# Notebook: a minibinder against a NurA domain-containing protein

The target is a NurA domain-containing protein from Actinomycetes; the sequence shown may be one domain of it.

Target sequence: MFDADQIGQLRRLIGEQVEAGRAELDTLVEQTRGMKVTAIRPRVATSVALMASDGGNNKVAFNPFYLQVIRVVDSNGKELCLEVVSPLSDIAELGRRQFDESGSPRTALGRMMNDLGTQSLRELSPMMSGRSPSWVLVFRDLCEWATLYDLVCYRDYAADTLIVRDGLLRSKIFHGDLFVRMGERIYAAIERVRREDRRRIWLVGLAKKTQVLEYYRLAISLCGVFDNGVPCFSRVPETMLEKAYVWDEYTRDVSDDSRGEKPKFSIGSMYFVRFGPYSGDPIWTVDLMARQDGDAQAIFGYLQADAVAGFPIPFYPDCIQQADAFSRVADLDLDLIEDHLVDAIRDQVGGAKAPVVDALRLASDVAARRYE

Starting binder, 76 residues: DEEERRELIEYLFNEAFFLDDQIAHGNIDEEEFEGMIKYIEKLIPFLPPELQEKFERRIEKLRRLFERKRREEERR

In silico complex, binder last:
Amino acid sequence: MFDADQIGQLRRLIGEQVEAGRAELDTLVEQTRGMKVTAIRPRVATSVALMASDGGNNKVAFNPFYLQVIRVVDSNGKELCLEVVSPLSDIAELGRRQFDESGSPRTALGRMMNDLGTQSLRELSPMMSGRSPSWVLVFRDLCEWATLYDLVCYRDYAADTLIVRDGLLRSKIFHGDLFVRMGERIYAAIERVRREDRRRIWLVGLAKKTQVLEYYRLAISLCGVFDNGVPCFSRVPETMLEKAYVWDEYTRDVSDDSRGEKPKFSIGSMYFVRFGPYSGDPIWTVDLMARQDGDAQAIFGYLQADAVAGFPIPFYPDCIQQADAFSRVADLDLDLIEDHLVDAIRDQVGGAKAPVVDALRLASDVAARRYE
Amino acid sequence: DEEERRELIEYLFNEAFFLDDQIAHGNIDEEEFEGMIKYIEKLIPFLPPELQEKFERRIEKLRRLFERKRREEERR
């Protein structure tokens, strides 16, 4: 606990830091004041199907063994992907398992890889080399992108459909321009369905918090640009993206003076949106597919209708909250996976030592239940 | 050499961007977060001095973001 003299000194030091940063804050406010905010026109959600997908990352451990369960589901609880991996998994074999012996893809990830011209996870993503400890997380993200790709490119819809990803339409995990090429294939599929089946598919990425929004949050509040008493949205100008994404941290971003060439990690156009009616209601970040900007009013109208019924987070689309809830592996299912892990350990240890493994499992269960 | 250094710099920016994204979505636990941070920290000394300071500040911001996100999830 700080005493009175320490509190006084702390207040002075804080005041000095705030004053030193005032010019930067003024710059952010000026940029924010230039935003053009549009009221959302209400929509009836019953004319459009909403679908979301989200991946869960569940861990099952019996030291020193760890398994990560990667499960991707849609907003109706349908399982789209299930993978079980560990940091010790053979990445090359993991990639081969996406294809059958004839070289035909077996999974959503295999289909996306095949369409992008590779059968190697390492060729799909340099972060899948195993050099980085992040490769398991990268693999989960690749599975999530692959199921999203599959939902757009390989699923038939009976109605106009708005597909919502938990996360922006931006990624730096893909090698070279593969992420942008994936986006081109997604858009081509959307256009084919529109022309041939007369159905609309919209794709959005939605985030509760983003680097850009957090950087500008105080400026937005001080400027009051979203204080208009209605649900509303605004396209985030490129200058705000460039400022907040710390473009100066990428040595290649200086070459973006090359006449509008964009970084190869985004297929979206970023918006700030408030689905609630009051200025105190949350502002979220949404990426629309860049070529679907012309549909912004319709998209945000349908999202707003869903967000009104959102739970547990009010004024956040309900479909993505349902997908998140379904993506979690229940404790009972984790117990079953743990039991299979223990059985596999028991088999590897051998018959004479199997009772030791069984005794450790039983003692752990009894101790846990005693104190629950 | 210079090409290897440039590739390292670009790779580390991609790792930091990925880490920020994973924290924002609640898709990373403490063990995974600390492992990635330690990996980045090992490589900082090989960067030019001006980038070393930028990455050190970036790591500090990522730690604050992770702690805030973890507290928010505990309150649910």
């Amino acid at each position: 606990m700080f005493d009175a003299d320490q509190i006084g000194q702390l207040r002075r030091l804080i005041g000095e830091q705030v004053e030193a940063g005032r010019a930067e804050l003024d710059t952010l406010v000026e940029q924010t004041r230039g935003m053009k905010v549009t009221a959302i026109r209400p929509r009836v959600a019953t004319s459009v199907a909403l679908m979301a997908s989200d991946g869960g990352n569940n861990k099952v451990a019996f030291n020193p063994f760890y398994l990560q369960v990667i499960r991707v589901v849609d907003s109706n609880g349908k399982e789209l992907c299930l993978e079980v991996v560990s940091p010790l998994s053979d990445i090359a074999e993991l990639g081969r398992r996406q294809f059958d012996e004839s070289g035909s893809p077996r999974t959503a990830l295999g289909r996306m890889m095949n369409d992008l011209g590779t059968q190697s996870l390492r060729e799909l993503s340099p972060m899948m080399s195993g050099r980085s400890p992040s490769w398991v997380l990268v693999f989960r993200d690749l599975c999530e992108w692959a199921t999203l790709y599959d939902l757009v490119c390989y699923r038939d819809y009976a109605a106009d459909t708005l597909i919502v990803r938990d996360g922006l339409l931006r990624s730096k995990i893909f090698h070279g321009d593969l992420f942008v090429r994936m986006g081109e294939r997604i858009y081509a599929a959307i256009e084919r369905v529109r022309r041939e089946d007369r159905r609309r598919i919209w794709l959005v990425g939605l985030a509760k918090k983003t680097q850009v929004l957090e950087y500008y949050r105080l400026a937005i509040s001080l400027c009051g640009v979203f204080d208009n008493g209605v649900p509303c949205f605004s396209r985030v100008p490129e200058t705000m993206l460039e400022k907040a994404y710390v473009w100066d941290e990428y040595t290649r971003d200086v070459s973006d003076d090359s006449r509008g060439e964009k970084p190869k990690f985004s297929i979206g156009s970023m918006y700030f949106v408030r689905f609630g009616p009051y200025s105190g209601d949350p502002i979220w970040t949404v990426d629309l597919m860049a070529r679907q900007d012309g549909d912004a009013q319709a998209i945000f109208g349908y999202l707003q209708a869903d967000a009104v019924a959102g739970f547990p987070i009010p004024f956040y689309p309900d479909c993505i909250q349902q997908a998140d809830a379904f993506s979690r592996v229940a404790d009972l299912d984790l117990d079953l996976i743990e039991d299979h892990l223990v059985d596999a350990i028991r088999d590897q240890v051998g018959g004479a030592k199997a009772p030791v493994v069984d005794a450790l499992r039983l003692a752990s269960d009894v101790a846990a239940r005693r104190y629950e | 050499d210079e090409e290897e250094r440039r590739e390292l710099i670009e790779y580390l920016f991609n790792e930091a961007f990925f880490l920020d994204d994973q924290i924002a979505h609640g898709n990373i636990d403490e063990e995974e977060f600390e492992g990635m941070i330690k990996y980045i920290e090992k490589l900082i000394p090989f960067l030019p001095p001006e980038l070393q300071e930028k990455f050190e500040r970036r790591i500090e911001k990522l730690r604050r973001l992770f702690e805030r996100k973890r507290r928010e999830e505990e309150r649910r």

Every structure and every binding outcome below is computed by a model, and nothing here has been measured.

## Trial 1: p.Glu72Phe

Looked at p.Glu72Phe today, in helix 3 of the binder. Predicted call: does essentially nothing to binding. The starting design remains the parent.

In the parent, binder Glu72 forms a salt bridge with target Lys209. The Phe that replaces it has no charge to offer and makes only slight contact with that lysine. Since the predicted outcome hardly moves, this salt bridge probably contributes little on its own.

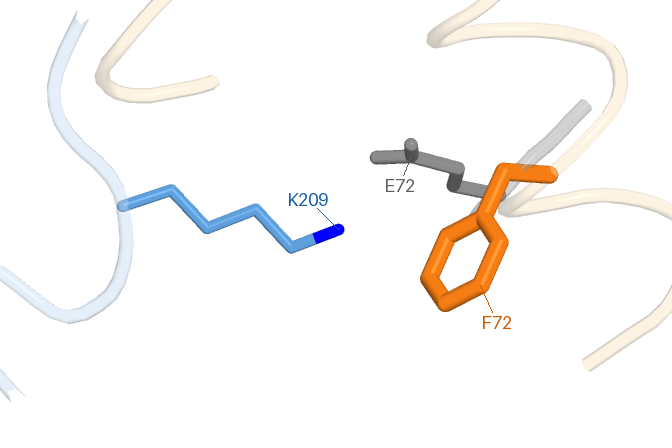
Close-up of p.Glu72Phe, with the old binder laid onto the new pose: old side chain gray, new one orange, target Lys209 blue. These views use one predicted model apiece and draw its polar contacts as dashes; only those that persist from model to model count as bonds in the text.

## Trial 2: p.Asp20His

The complex between the target and the p.Asp20His variant is predicted to bind more tightly than the parent. The variant becomes the new parent.

Position 20 is in helix 1 of the binder. Asp20 has only marginal contact with target Gln211, whereas His20 rests firmly against it. Elsewhere, binder His25 loses its packing on target Gly167, and binder Glu32 loses its packing on target Leu137. The larger His ring probably covers Gln211 better than the short, charged Asp does, and that seems to outweigh the losses.

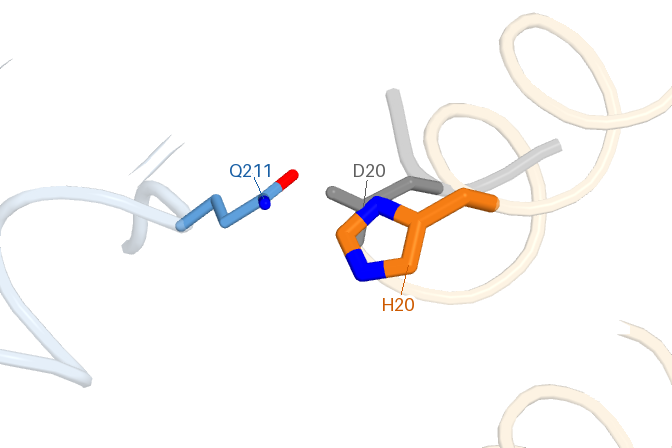
Close-up of p.Asp20His with target Gln211.

## Trial 3: p.Asp29Ser

For the p.Asp29Ser variant, the strength of binding is predicted to shrink. The parent is kept.

Asp29 lies in the loop between the binder's first two helices, where it forms a salt bridge with target Lys59. Ser29 keeps no steady contact with the target. Binder Glu32 gains some packing on Lys59, but this does not make up the difference. The likely reason is charge: Ser is polar but neutral, so it cannot pair with a lysine as Asp does.

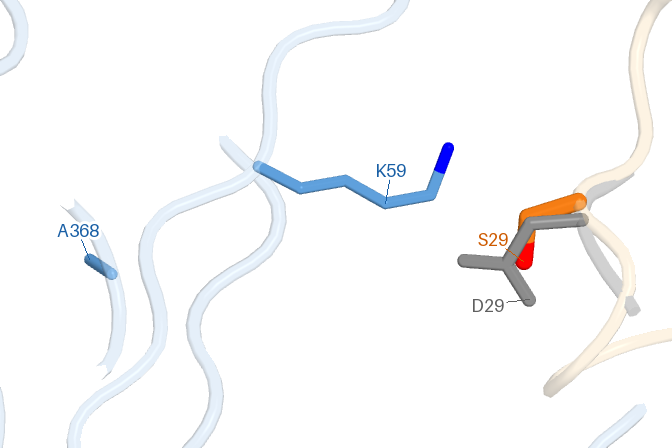
Close-up of p.Asp29Ser with target Lys59 and Ala368.

## Trial 4: p.Tyr39Ile

Here's what p.Tyr39Ile is predicted to do to this binder: it lowers affinity, and by a large margin. The parent is kept.

Tyr39, in helix 2 of the binder, lies against target Arg131, Ser132 and Pro133. The model gives no trustworthy pose for the Ile variant, so its new contacts cannot be read. Ile is smaller and has no aromatic ring, so it probably cannot cover the same three residues.

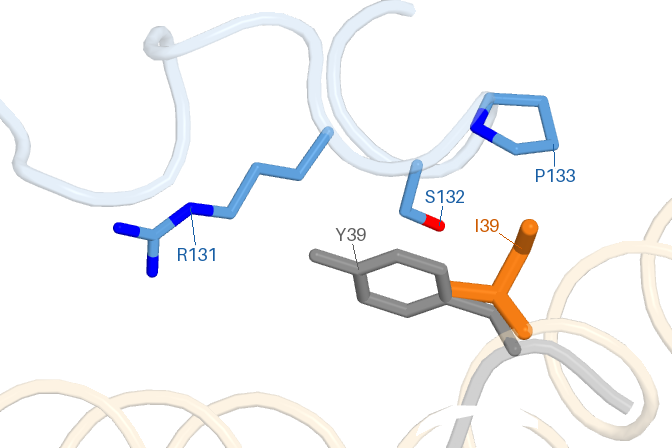
Close-up of p.Tyr39Ile with target Arg131, Ser132 and Pro133.

## Trial 5: p.Asp29Tyr with p.Glu32Arg

Together, p.Asp29Tyr and p.Glu32Arg are predicted to weaken binding severely. The parent is kept.

In the parent, both binder acids, Asp29 in the loop and Glu32 in helix 2, form salt bridges with target Lys59. The pair of substitutions removes both negative charges and places a positive Arg in their neighbourhood. Loss of charge pairing is a reasonable inference, but the variant has no reliable pose, and the trial cannot divide the damage between the two positions.

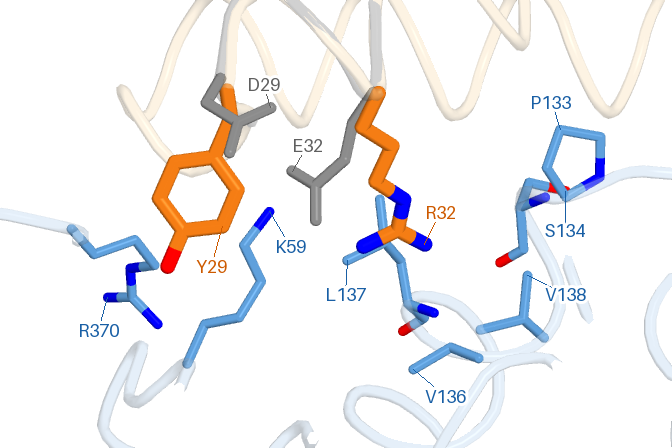
Close-up of p.Glu32Arg and p.Asp29Tyr, with the variant laid onto the earlier design's pose, and target Lys59, Pro133, Ser134, Val136, Leu137, Val138 and Arg370.

## Trial 6: p.Phe17Ile with p.Met36His

If we introduce p.Phe17Ile and p.Met36His together, what we expect to see is much looser binding. The parent is kept.

Binder Phe17, in helix 1, packs against target Lys172; binder Met36, in helix 2, packs against target Ser134. Once again the model settles on no dependable pose, so the new contacts are unknown. One substitution removes an aromatic ring and the other swaps a flexible, nonpolar chain for a more polar ring. Either could be responsible, and this trial does not separate them.

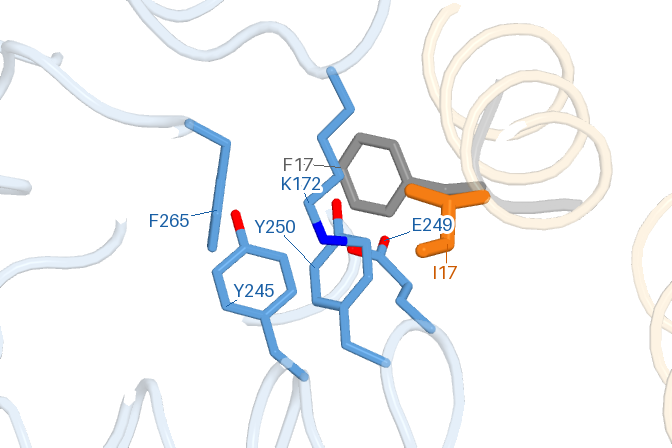
Close-up of p.Phe17Ile with target Lys172, Tyr245, Glu249, Tyr250 and Phe265.

## Trial 7: p.Ala24Leu

Looked at p.Ala24Leu today. Predicted call: enhances binding, by a large margin. The variant becomes the new parent.

Ala24, in helix 1 of the binder, has no steady contact with the target. Leu24 reaches target Lys209, Thr210 and Gln211. Around it, binder Tyr11 gains packing on target Pro126, Phe17 on target Tyr245, and His20 a hydrogen bond to target Gln211. Binder Phe18 loses its packing on target Met127, and binder Asp21 no longer sits close to the like-charged target Asp141. The simplest inference is size: Leu fills space that Ala leaves empty.

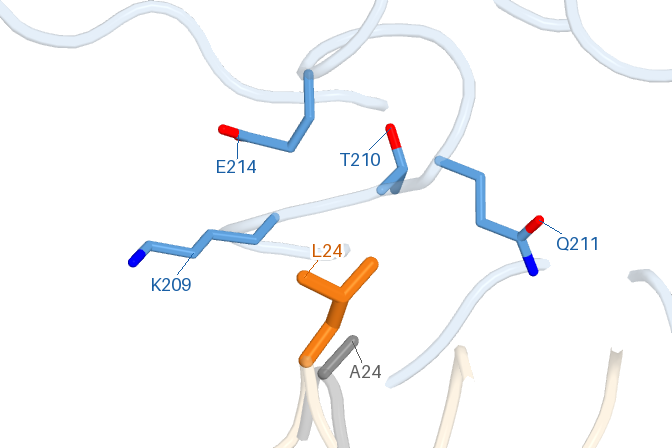
Close-up of p.Ala24Leu with target Lys209, Thr210, Gln211 and Glu214.

## Trial 8: p.Glu15Tyr with p.Lys61Glu

The complex between the target and the variant carrying both p.Glu15Tyr and p.Lys61Glu is predicted to bind more tightly than the parent. The variant becomes the new parent.

In helix 1 of the binder, Glu15 packs on target Met127 and hydrogen-bonds to target Ser132 and Ser134. Tyr15 keeps all of that and adds packing on Ser134. In helix 3, Lys61 gives up a salt bridge with target Asp248, and Glu61 rests against target Trp247 instead. Tyr's larger, aromatic surface may account for the gain, but the two substitutions are not tested apart.

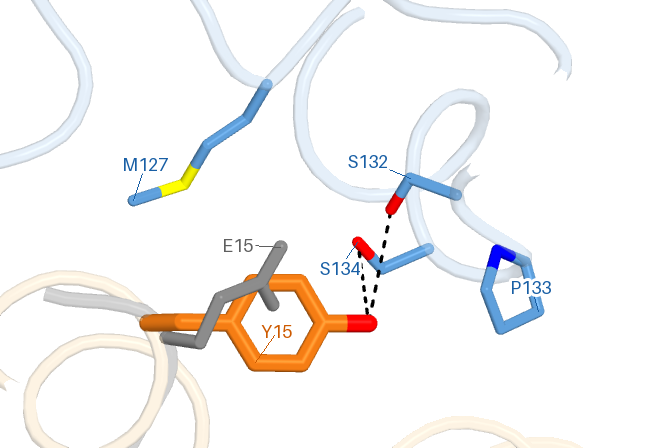
Close-up of p.Glu15Tyr with target Met127, Ser132, Pro133 and Ser134.

## Trial 9: p.Phe17Met

For the p.Phe17Met variant, the strength of binding is predicted to shrink. The parent is kept.

Binder Phe17 now packs against target Lys172, Tyr245 and Phe265. Met17 keeps Lys172 but exchanges the other two for target Trp247 and Tyr250. Binder Phe13 gains packing on Trp247 and binder Glu32 a hydrogen bond to target Tyr66, while binder Leu24 loses Lys209. New contacts do not rescue the variant, which suggests that the aromatic ring matters at position 17.

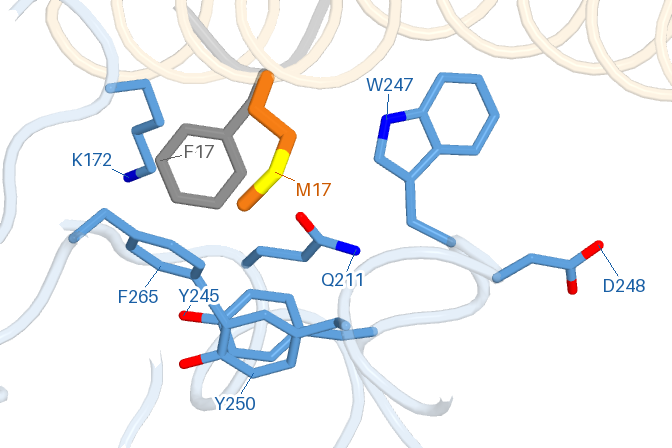
Close-up of p.Phe17Met with target Lys172, Gln211, Tyr245, Trp247, Asp248, Tyr250 and Phe265.

## Trial 10: p.Arg58Gln

Here's what p.Arg58Gln is predicted to do to this binder: it lowers affinity. The parent is kept.

Arg58, in helix 3 of the binder, forms a salt bridge with target Asp248. Gln58 packs on target Trp247 instead, and binder Phe13, Ala16 and Phe55 also gain contact with that tryptophan. Meanwhile Phe13 loses target Glu249, and Phe17 loses target Phe265. Gln is neutral and cannot replace the charge pairing, which is the likeliest cost.

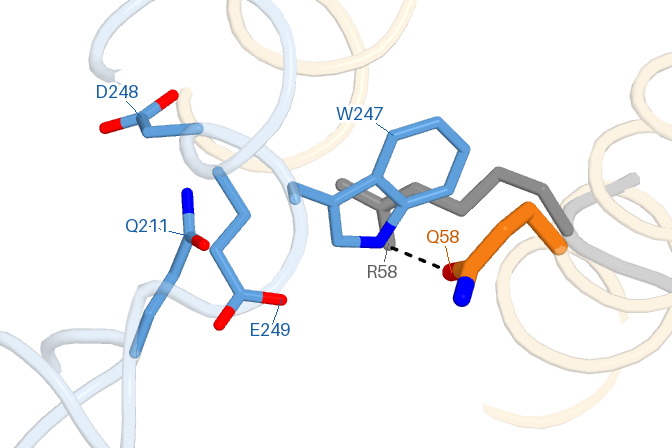
Close-up of p.Arg58Gln with target Gln211, Trp247, Asp248 and Glu249.

## Trial 11: p.Ile9Ala with p.Lys54Arg

Together, p.Ile9Ala and p.Lys54Arg are predicted to have about no effect on binding. The parent is kept.

Binder residue 9, in helix 1, has no steady target contact either before or after. Lys54, in helix 3, has none either, but Arg54 packs on target Trp247 and forms a salt bridge with target Asp248. The contacts do not explain why this brings no gain. One possibility is that Arg58 already supplies the positive charge Asp248 needs.

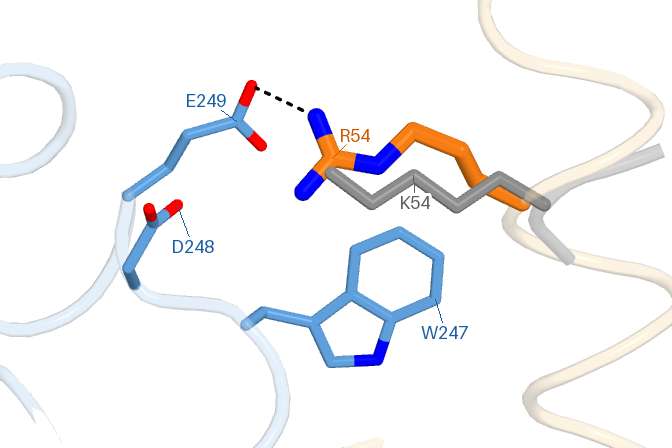
Close-up of p.Lys54Arg with target Trp247, Asp248 and Glu249.

## Trial 12: p.Lys54Arg with p.Arg58Gln

If we introduce p.Lys54Arg and p.Arg58Gln together, what we expect to see is looser binding. The parent is kept.

Arg54 packs on target Trp247 but here forms no salt bridge with target Asp248. Gln58 loses the one Arg58 made and only grazes Trp247, while binder Phe13 gains contact with it. It seems that an Arg at 54 does not stand in for the one at 58, in line with the predicted loss from p.Arg58Gln alone.

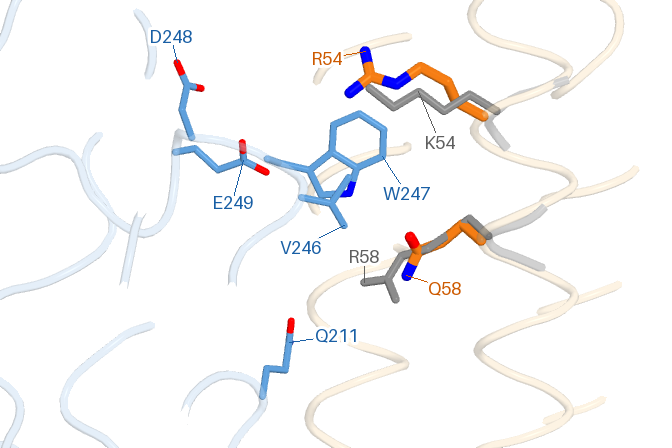
Close-up of p.Arg58Gln and p.Lys54Arg with target Gln211, Val246, Trp247, Asp248 and Glu249.

## Trial 13: p.Asn14Gln

Looked at p.Asn14Gln today. Predicted call: reduces binding, by a large margin. The parent is kept.

Asn14, in helix 1 of the binder, packs on target Lys172. Gln14 still does, and adds packing on target Phe265 and a side-chain hydrogen bond to the backbone of Lys172. Binder Phe18 also gains target Met127. The losses fall on neighbours: Phe17 leaves Phe265, His20 loses its hydrogen bond to target Gln211, and Leu24 leaves target Lys209. The longer side chain may crowd out better-placed ones.

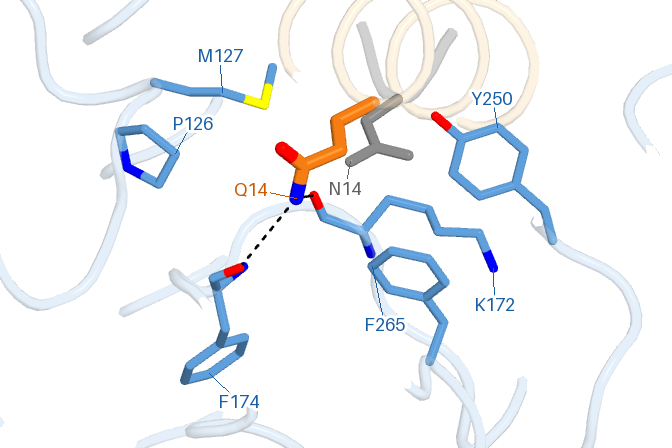
Close-up of p.Asn14Gln with target Pro126, Met127, Lys172, Phe174, Tyr250 and Phe265.

## Trial 14: p.Lys54Arg

The complex between the target and the p.Lys54Arg variant is predicted to bind about as tightly as the parent. The parent is kept.

Lys54 makes no steady contact with the target; Arg54 packs on target Trp247, this time without a salt bridge to Asp248. That added contact seems to be worth little. Because this substitution is roughly neutral alone, p.Ile9Ala probably added little in the earlier pair too.

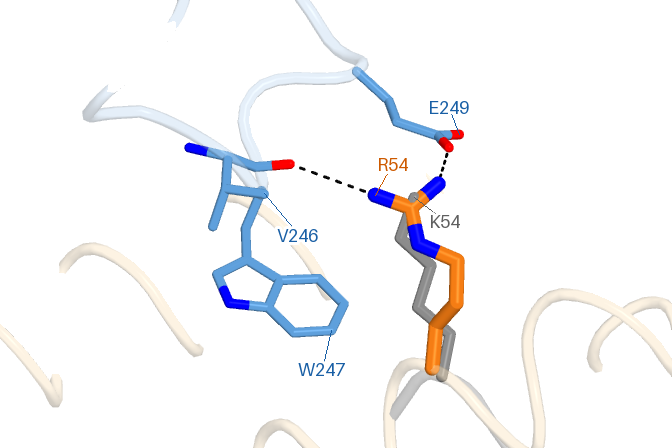
Close-up of p.Lys54Arg with target Val246, Trp247 and Glu249.

## The best design

The overall best is the parent set in trial 8, carrying p.Asp20His, p.Ala24Leu, p.Glu15Tyr and p.Lys61Glu. It is predicted to bind far better than the starting design.

Final binder sequence: DEEERRELIEYLFNYAFFLHDQILHGNIDEEEFEGMIKYIEKLIPFLPPELQEKFERRIEELRRLFERKRREEERR

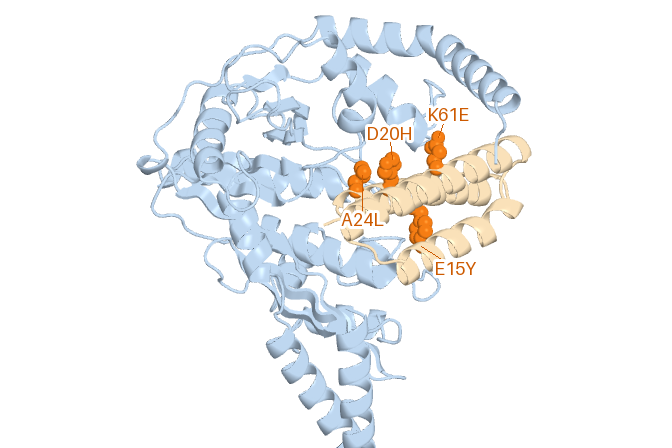
The whole final complex, target pale blue and binder pale orange, with the side chains that differ from the start as orange spheres.

## What this target wants from a binder

The predictions favor a first helix that presents well-fitted, mostly large side chains. Position 24 favors Leu over Ala, to reach target Lys209, Thr210 and Gln211, and position 20 favors His over Asp beside Gln211. Position 17 favors Phe: Met is predicted to be worse, and Ile fails in a pair that leaves its own share uncertain. Position 14 favors the compact Asn, since the longer Gln gains contacts yet is predicted to cost a great deal. Tyr at 15 looks favorable, though it is tested only alongside p.Lys61Glu.

In helix 2, position 39 favors Tyr against target Arg131, Ser132 and Pro133. Met36 is best left alone, on weaker evidence, because it changes only together with Phe17.

Charge matters where it meets its opposite. Target Lys59 favors an acid at binder position 29, and probably at 32, while target Asp248 favors Arg at 58. Not every salt bridge pays, though: losing the one at Glu72 is predicted to cost almost nothing.

What to avoid, then, is neutralizing Asp29 or Arg58, trimming the aromatic rings at 17 and 39, or judging a substitution by its own new contacts while its neighbours lose theirs.